Student: The target is probable plastid-lipid-associated protein 11, chloroplastic (PAP11), from Arabidopsis thaliana: CSIFANPAQRAKRKLLELISEEDRGLRTQKDPKKRDEIVNAIESMTVIGRSSITTDDSLSATWRLLWTTEKEQLFIIEKAGLFGTTAGDVLQVIDVNKRILNNVITFPPDGVFFVRSDIDIASPQRVNFRFNSAVLRGKNWELPLPPFGKGWFENVYMDGEIRVAKDIRGDYLIVDRAPYNWTESFV

The starting antibody Fv is: VH: QVQLQESGPGLVKPSQTLSLTCTVSGYTFTSYYIHWVRQAPGQGLEWMGSINPSGGSTSYNQKFKDRLTISKDTSKNQVVLTMTNMDPVDTATYYCARDSGYRFFYYGMDVWGHGTLVTVSS VL: DIVMTQTPLSLPVTPGEPASISCRASQSVSSYLAWYQQKPGQAPRLLIYDASNRATGIPPRFSGSGYGTDFTLTINNIESEDAAYYFCQQYDNWPYTFGEGTKVEIK

This is the structural model for those sequences.
Amino acid sequence: CSIFANPAQRAKRKLLELISEEDRGLRTQKDPKKRDEIVNAIESMTVIGRSSITTDDSLSATWRLLWTTEKEQLFIIEKAGLFGTTAGDVLQVIDVNKRILNNVITFPPDGVFFVRSDIDIASPQRVNFRFNSAVLRGKNWELPLPPFGKGWFENVYMDGEIRVAKDIRGDYLIVDRAPYNWTESFV
Amino acid sequence: QVQLQESGPGLVKPSQTLSLTCTVSGYTFTSYYIHWVRQAPGQGLEWMGSINPSGGSTSYNQKFKDRLTISKDTSKNQVVLTMTNMDPVDTATYYCARDSGYRFFYYGMDVWGHGTLVTVSS
Amino acid sequence: DIVMTQTPLSLPVTPGEPASISCRASQSVSSYLAWYQQKPGQAPRLLIYDASNRATGIPPRFSGSGYGTDFTLTINNIESEDAAYYFCQQYDNWPYTFGEGTKVEIK
Repeated sequence: CSIFANPAQRAKRKLLELISEEDRGLRTQKDPKKRDEIVNAIESMTVIGRSSITTDDSLSATWRLLWTTEKEQLFIIEKAGLFGTTAGDVLQVIDVNKRILNNVITFPPDGVFFVRSDIDIASPQRVNFRFNSAVLRGKNWELPLPPFGKGWFENVYMDGEIRVAKDIRGDYLIVDRAPYNWTESFV
Repeated sequence: QVQLQESGPGLVKPSQTLSLTCTVSGYTFTSYYIHWVRQAPGQGLEWMGSINPSGGSTSYNQKFKDRLTISKDTSKNQVVLTMTNMDPVDTATYYCARDSGYRFFYYGMDVWGHGTLVTVSS
Repeated sequence: DIVMTQTPLSLPVTPGEPASISCRASQSVSSYLAWYQQKPGQAPRLLIYDASNRATGIPPRFSGSGYGTDFTLTINNIESEDAAYYFCQQYDNWPYTFGEGTKVEIK
């Protein structure tokens, strides 16, 4: 146990409290003051994580969305109800050794939208990615979609529980390690 | 047709606050990031910051962080640059530009406004 | 900040001939590089993104190449309308930065 609450634990607790009621970012989109508070807390995490290696084997995990500013993900989450469903967990499934990243949006009970990507480690904190394919899948059907684009993100902070990232567009992502592994197999 | 147009004062006194408006037309305002770039007379280009108009998320060049605010008004298809404590070294042509990127991608600034010259002088 | 160094700063050219402009980054920017053209009194115009992809509507006489730190914009069969300033821009790391510019002039 810690004799003293360290700066990293205090900053992490503050960040997690700030995002806890933000509906993965949907409420934050409507509240600039709250967004600024969260971004400031992210900057504190960035300072704490500076010079750490966030692209080693511990990056390999199923990561679950806690909060983001990325507009396309938030749109899909928000509008799922218009199509008779609800967005479930939103995931990044990373395997550094296989050089794979899958972005996943689940739509229980059987729906999934996922994007397959190749990755390469560009620096101690930066990951380059390139989209290979995208798929929208239901219970008994699958629709392949054209892949597009490439980019990068930097993991500015990572520990045994969470990861904080900033991407090429300046959007933020906060994720935790899911208590399960996601795979492309289903039912 | 896609258009961006900057508007605002051409002259600002030192220590005053600059407010510039970028008005867009010809496309869905919330679909594309908007950047602000300035160019001092006879000089190169300097990126100032950007905004995601779907939700208002911003990124700033740290050089300007303490005095630059980029905001939006979706009902008017406008992005607003506000910069406090202007100094004569801030004299420049200010451009807004559209980012043609999608999701995690940046494809360059494909449509630019005409630019507006702002002179900071007593 | 990543410093983008362009050479030459001034490039006199003859119509019909090729010209090349070099851009060097102070650290690797991978392929995250764009080229812009700017005529006097006008806004910049996007020519190339991702080091080598032409933007929509850009004539094939413009091409880009390079990876990492060294990039080249090539203009084949120079036309009089190509007289302008040319800038590279990296978008690998915050803040985005531009080269100093290269002035291309018709002899």

Tutor: Every structure and outcome here is predicted by a model, and none is measured.

Student: The first trial is H:R103K/H:F104L, with each chain numbered sequentially, H: and L: marking the heavy and light chains, and target residues unprefixed. What happens?

Tutor: Both positions lie in CDR-H3, with no contacts to assign because the starting Fv cannot be placed reliably on PAP11. The variant ranks just as poorly. Exchanging one positive side chain for another and trimming its neighbor leaves the placement uncertain.

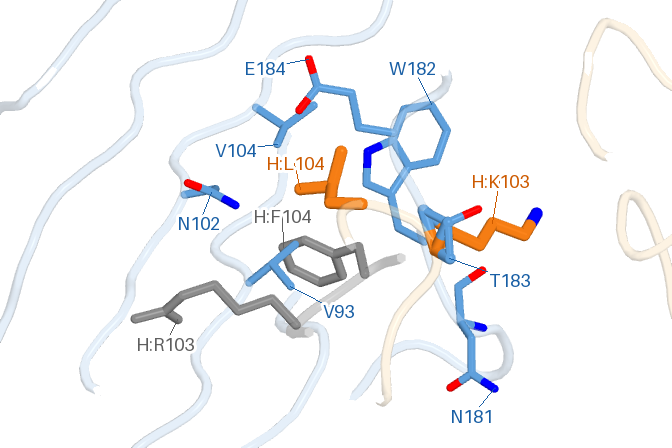
H:R103K/H:F104L, with old side chains gray, new ones orange and target residues, including V93, V104 and W182, blue. Dashes in these pictures mark polar contacts in a single prediction; only those that persist from model to model count as bonds in the text.

Student: What about H:S57Y/H:R103D/H:F104L?

Tutor: This adds a ring in CDR-H2 and reverses the charge at H:103. The ranking stays equally low, with no trustworthy contacts to interpret.

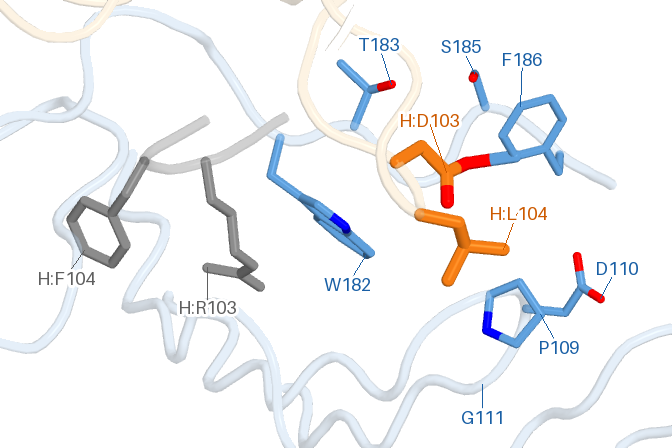
H:R103D/H:F104L with target residues P109, D110 and W182.

Student: And H:R103D/H:F104L/H:F105W?

Tutor: These change three consecutive CDR-H3 residues whose partners are unknown. Again the design ranks no better. It finds no convincing position, and the start remains the working design.

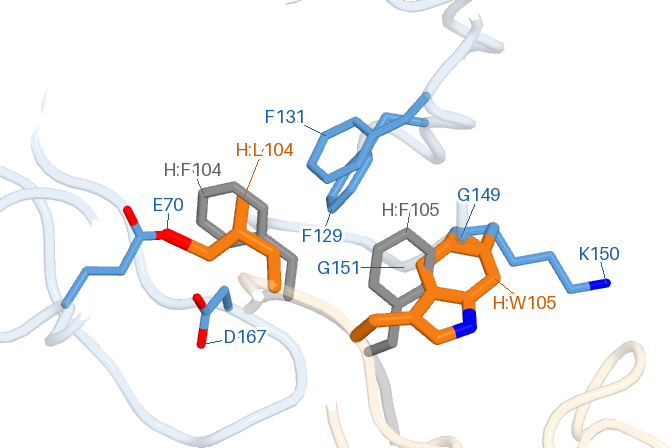
H:F104L/H:F105W with target residues E70, F129, F131 and D167.

Student: How does H:S57Y/H:R103W/H:F104L fare?

Tutor: It ranks far better and becomes the working design. H:Y57 lies against R35, V39, W67 and T69, while H:L104 meets F129 and D167. H:W103 nestles among E70, E72, Q73, I76, F113 and F148, its backbone hydrogen bonding to E72 and R169.

Only tryptophan in place of aspartate separates this from the second trial, so H:W103 makes the difference in this background. Its broad ring probably suits the hydrophobic residues there, whereas aspartate would face two glutamates. The contributions of the other substitutions are not isolated.

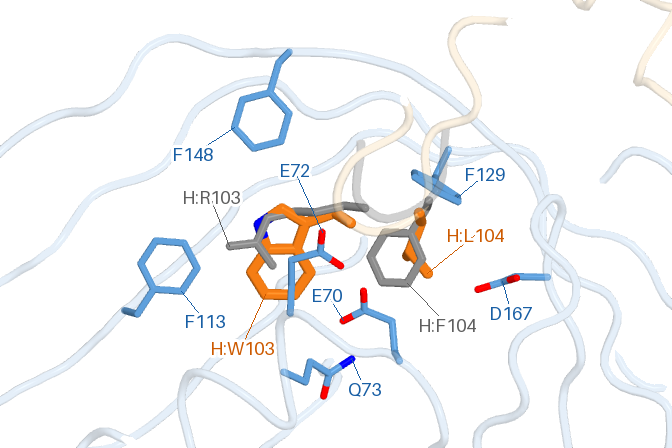
H:R103W/H:F104L with target residues E72, F113, F129 and F148.

Student: What does H:Y102S/H:W103Y/L:D92N do?

Tutor: H:Y102 rests against E72 and F148, beside H:W103 in the site just described. In CDR-L3, L:D92 forms a salt bridge with R126 and backbone hydrogen bonds to R126 and W152. The variant ranks far worse and is dropped. No dependable placement remains. Shrinking two aromatic residues while removing a charge may cost too much at once, but this trial cannot apportion blame.

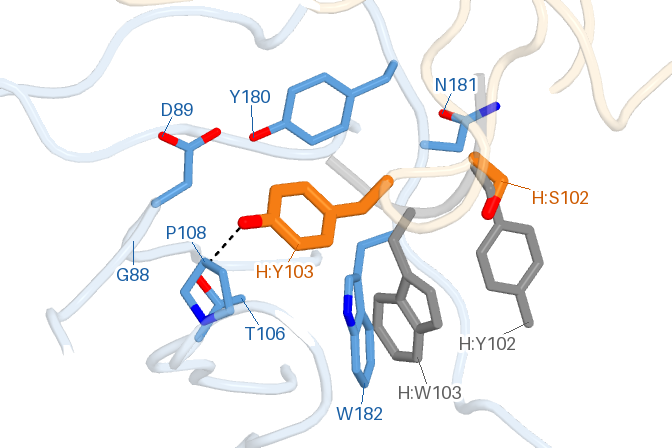
H:Y102S/H:W103Y with target residues D89, P108 and W182.

Student: And H:Y102S/L:S30D?

Tutor: H:Y102 has those contacts with E72 and F148, while L:S30 in CDR-L1 has no consistent partner. The ranking hardly moves, so neither substitution is kept. H:S102 only grazes E72 and R169, L:D30 forms a salt bridge with K150, and nearby CDR-H3 contacts rearrange. Gains may offset losses, or neither change may matter much.

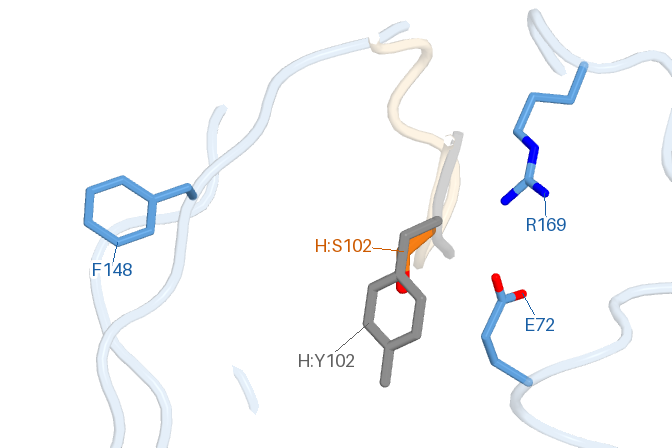
H:Y102S with target residues E72, F148 and R169.

Student: What about H:W103Y alone?

Tutor: The tryptophan touches E70, E72, Q73, I76, F113 and F148. Tyrosine probably ranks worse, so H:W103 stays. The smaller ring keeps E70, E72 and Q73, and the backbone hydrogen bonds survive, but it trades I76, F113 and F148 for F131. H:L104 also loses D167. Tyrosine seems to cover this hydrophobic patch less fully.

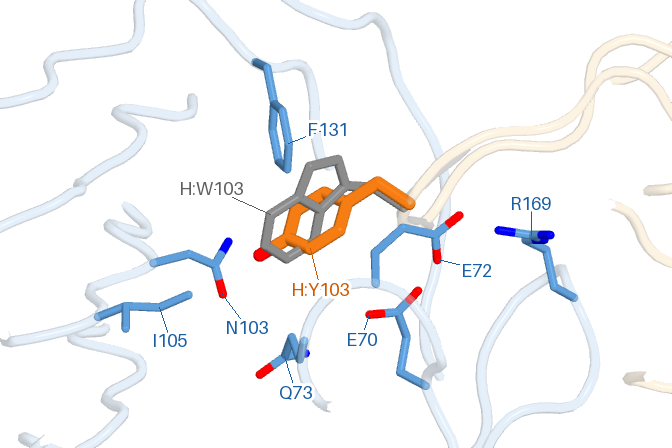
H:W103Y with target residues E70, E72, Q73 and F131.

Student: How does H:Y102D/L:S31D/L:D92N turn out?

Tutor: Beforehand, H:Y102 contacts E72 and F148, L:S31 in CDR-L1 hydrogen bonds to K150, and L:D92 has its salt bridge to R126 and backbone bonds to R126 and W152. The combination ranks better and is carried forward.

L:D31 now makes a salt bridge with K150, L:N92 holds R126 through side-chain and backbone hydrogen bonds, and H:D102 still touches E72. Elsewhere, H:Y106 reaches I168, the L:Y91 backbone bonds to W152, and R169 exchanges the backbones of H:W103 and H:F105 for that of H:G101. Pairing a charge with K150 is a plausible benefit, though no substitution can be credited alone.

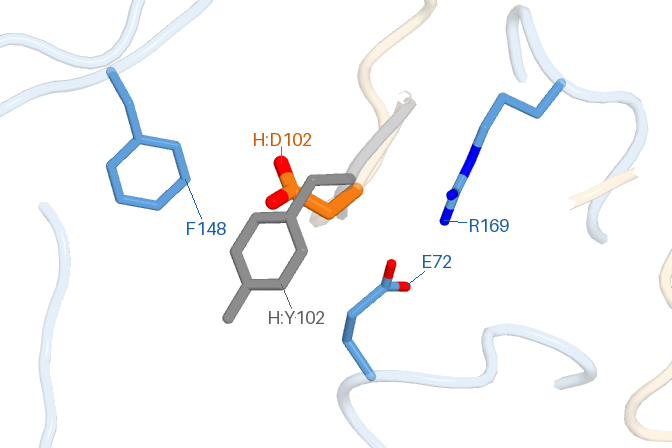
H:Y102D with target residues E72, F148 and R169.

Student: What happens with H:T30D?

Tutor: This CDR-H1 threonine only brushes K71. The design ranks about the same, and the substitution is left out. Aspartate also just brushes K71, perhaps too peripheral to form a steady charge pair, while L:W94 loses contact with I168.

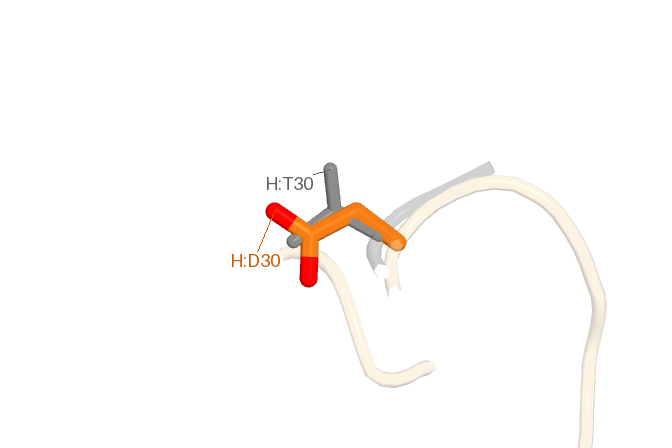
H:T30D, with no target residue near enough to draw.

Student: And H:S59N?

Tutor: H:S59, in CDR-H2, makes glancing contact with K166, R169 and G170. The ranking is essentially unchanged, so the working design stands. The longer asparagine hydrogen bonds to K166, but the H:S54 backbone loses its bond to Q29, which may cancel the gain.

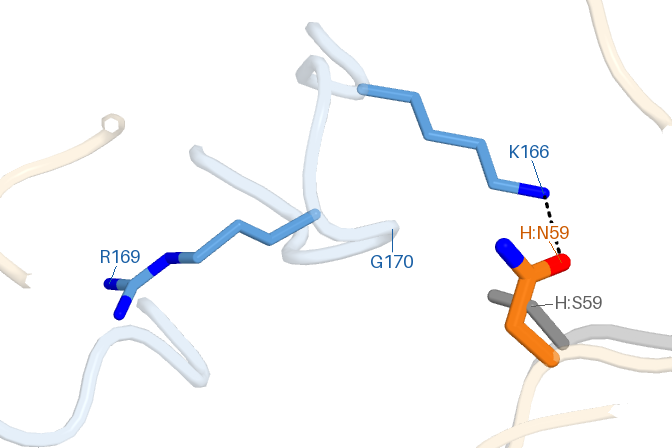
H:S59N with target residues K166, R169 and G170.

Student: What comes of H:S59N/H:W103Y/L:S30D?

Tutor: H:S59 has those glancing contacts, and L:S30 no steady ones. H:W103 now sits against E72, Q73, I76, F113 and F131, with a backbone bond to E72. This variant ranks about level and is not adopted. H:N59 hydrogen bonds to K166 and L:D30 to N128, but H:Y103 merely skims E72, F131 and R169, and H:G101 loses its bond to R169. The added polar contacts may compensate for looser packing.

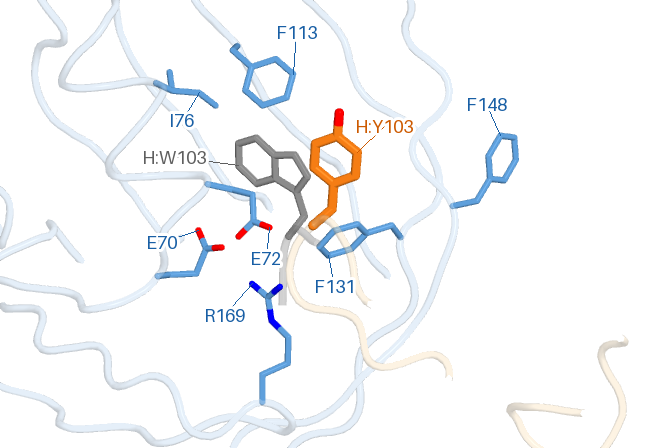
H:W103Y with target residues E72, I76, F113 and F131.

Student: How about L:Y32W?

Tutor: This CDR-L1 tyrosine lies across K150, G151, W152 and I168 and hydrogen bonds to the G151 backbone. Tryptophan ranks much the same, so tyrosine stays. The new ring covers the same residues without that bond. Contacts elsewhere shift both ways: H:L104 gains F131, for example, while H:W103 loses F113. Either aromatic residue appears to fit.

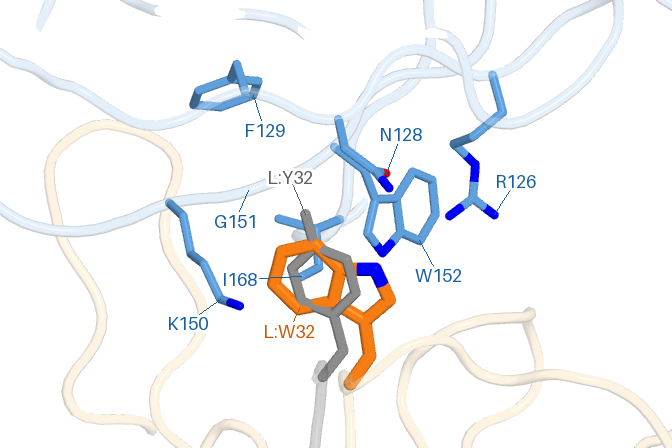
L:Y32W with target residues K150, G151, W152 and I168.

Student: What about H:T30D/H:S59N/L:Y32W together?

Tutor: The old residues are as before: H:T30 skims K71, H:S59 skims K166, R169 and G170, and L:Y32 covers the patch around W152. Together the substitutions rank better, giving a new working design. H:N59 hydrogen bonds to K166, L:W32 gives up the G151 bond but extends its packing to N128, and H:D30 has no lasting target contact. Each was neutral alone, so small benefits may add up, but the contacts do not clearly explain the gain.

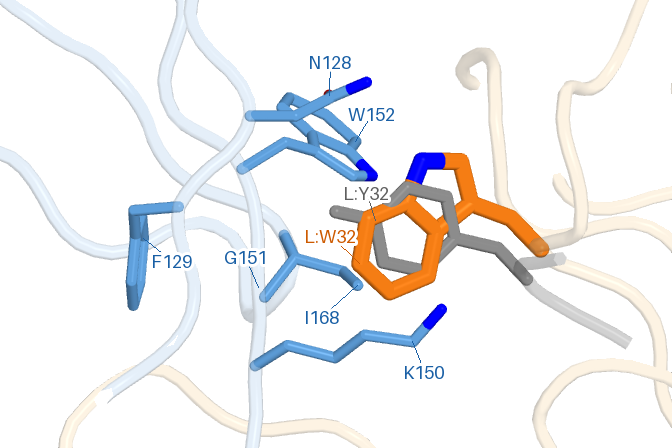
L:Y32W with target residues N128, K150, W152 and I168.

Student: What does H:Y33Q do?

Tutor: H:Y33, in CDR-H1, presses against K71, R169 and D171 and hydrogen bonds to D171. Glutamine ranks far worse and is discarded. It still touches R169 and bonds to the I168 backbone, but loses K71 and D171, and the Fv shifts. H:N52 loses its bond to T69 and H:S54 parts from Q29 and K71. New contacts, including a salt bridge from H:D30 to K71, do not make up for this. The rigid ring and its hydroxyl likely hold these loops in register as a flexible amide cannot.

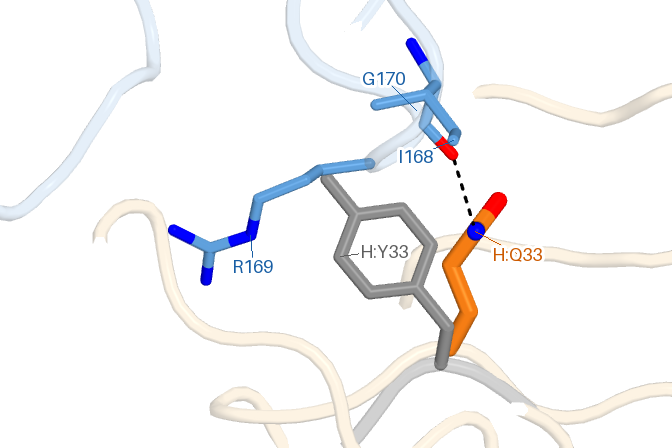
H:Y33Q with target residues I168, R169 and G170.

Student: Which design comes out best overall?

Tutor: The one carrying H:T30D/H:S57Y/H:S59N/H:Y102D/H:R103W/H:F104L and L:S31D/L:Y32W/L:D92N. It ranks far better than the start, and its interface is confidently predicted.

Its sequence is: VH: QVQLQESGPGLVKPSQTLSLTCTVSGYTFDSYYIHWVRQAPGQGLEWMGSINPSGGYTNYNQKFKDRLTISKDTSKNQVVLTMTNMDPVDTATYYCARDSGDWLFYYGMDVWGHGTLVTVSS VL: DIVMTQTPLSLPVTPGEPASISCRASQSVSDWLAWYQQKPGQAPRLLIYDASNRATGIPPRFSGSGYGTDFTLTINNIESEDAAYYFCQQYNNWPYTFGEGTKVEIK

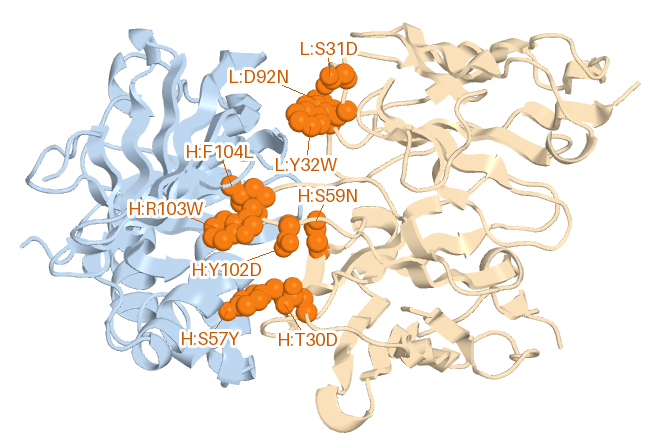
The whole final complex, with PAP11 pale blue, the Fv pale orange and side chains that differ from the start as orange spheres.

Student: So what does PAP11 want from a binder?

Tutor: The predictions favor aromatic packing surrounded by polar partners. The clearest cases are tryptophan at H:103, which ends up against E72 and I76, and tyrosine at H:33, against K71, R169 and D171. H:Y57 covers the surface around W67, H:L104 meets F129, and H:F105 meets F131 and F148, though their separate worth is untested. An aromatic residue at L:32 joins L:W94 over W152 and I168.

Around these, the favored design offers acidic or amide groups to the target's lysines: L:D31 to K150, H:N59 to K166, and H:D102 to K71, despite the like charge of nearby E72. L:N92 holds R126 through its backbone. These substitutions rank better only as parts of combinations, so a neutral change can be worth retrying in company.

The predictions argue against glutamine at H:33, a charged residue at H:103, and shrinking H:102 and H:103 together while neutralizing L:92. Even tyrosine at H:103 is probably a step down unless other changes accompany it.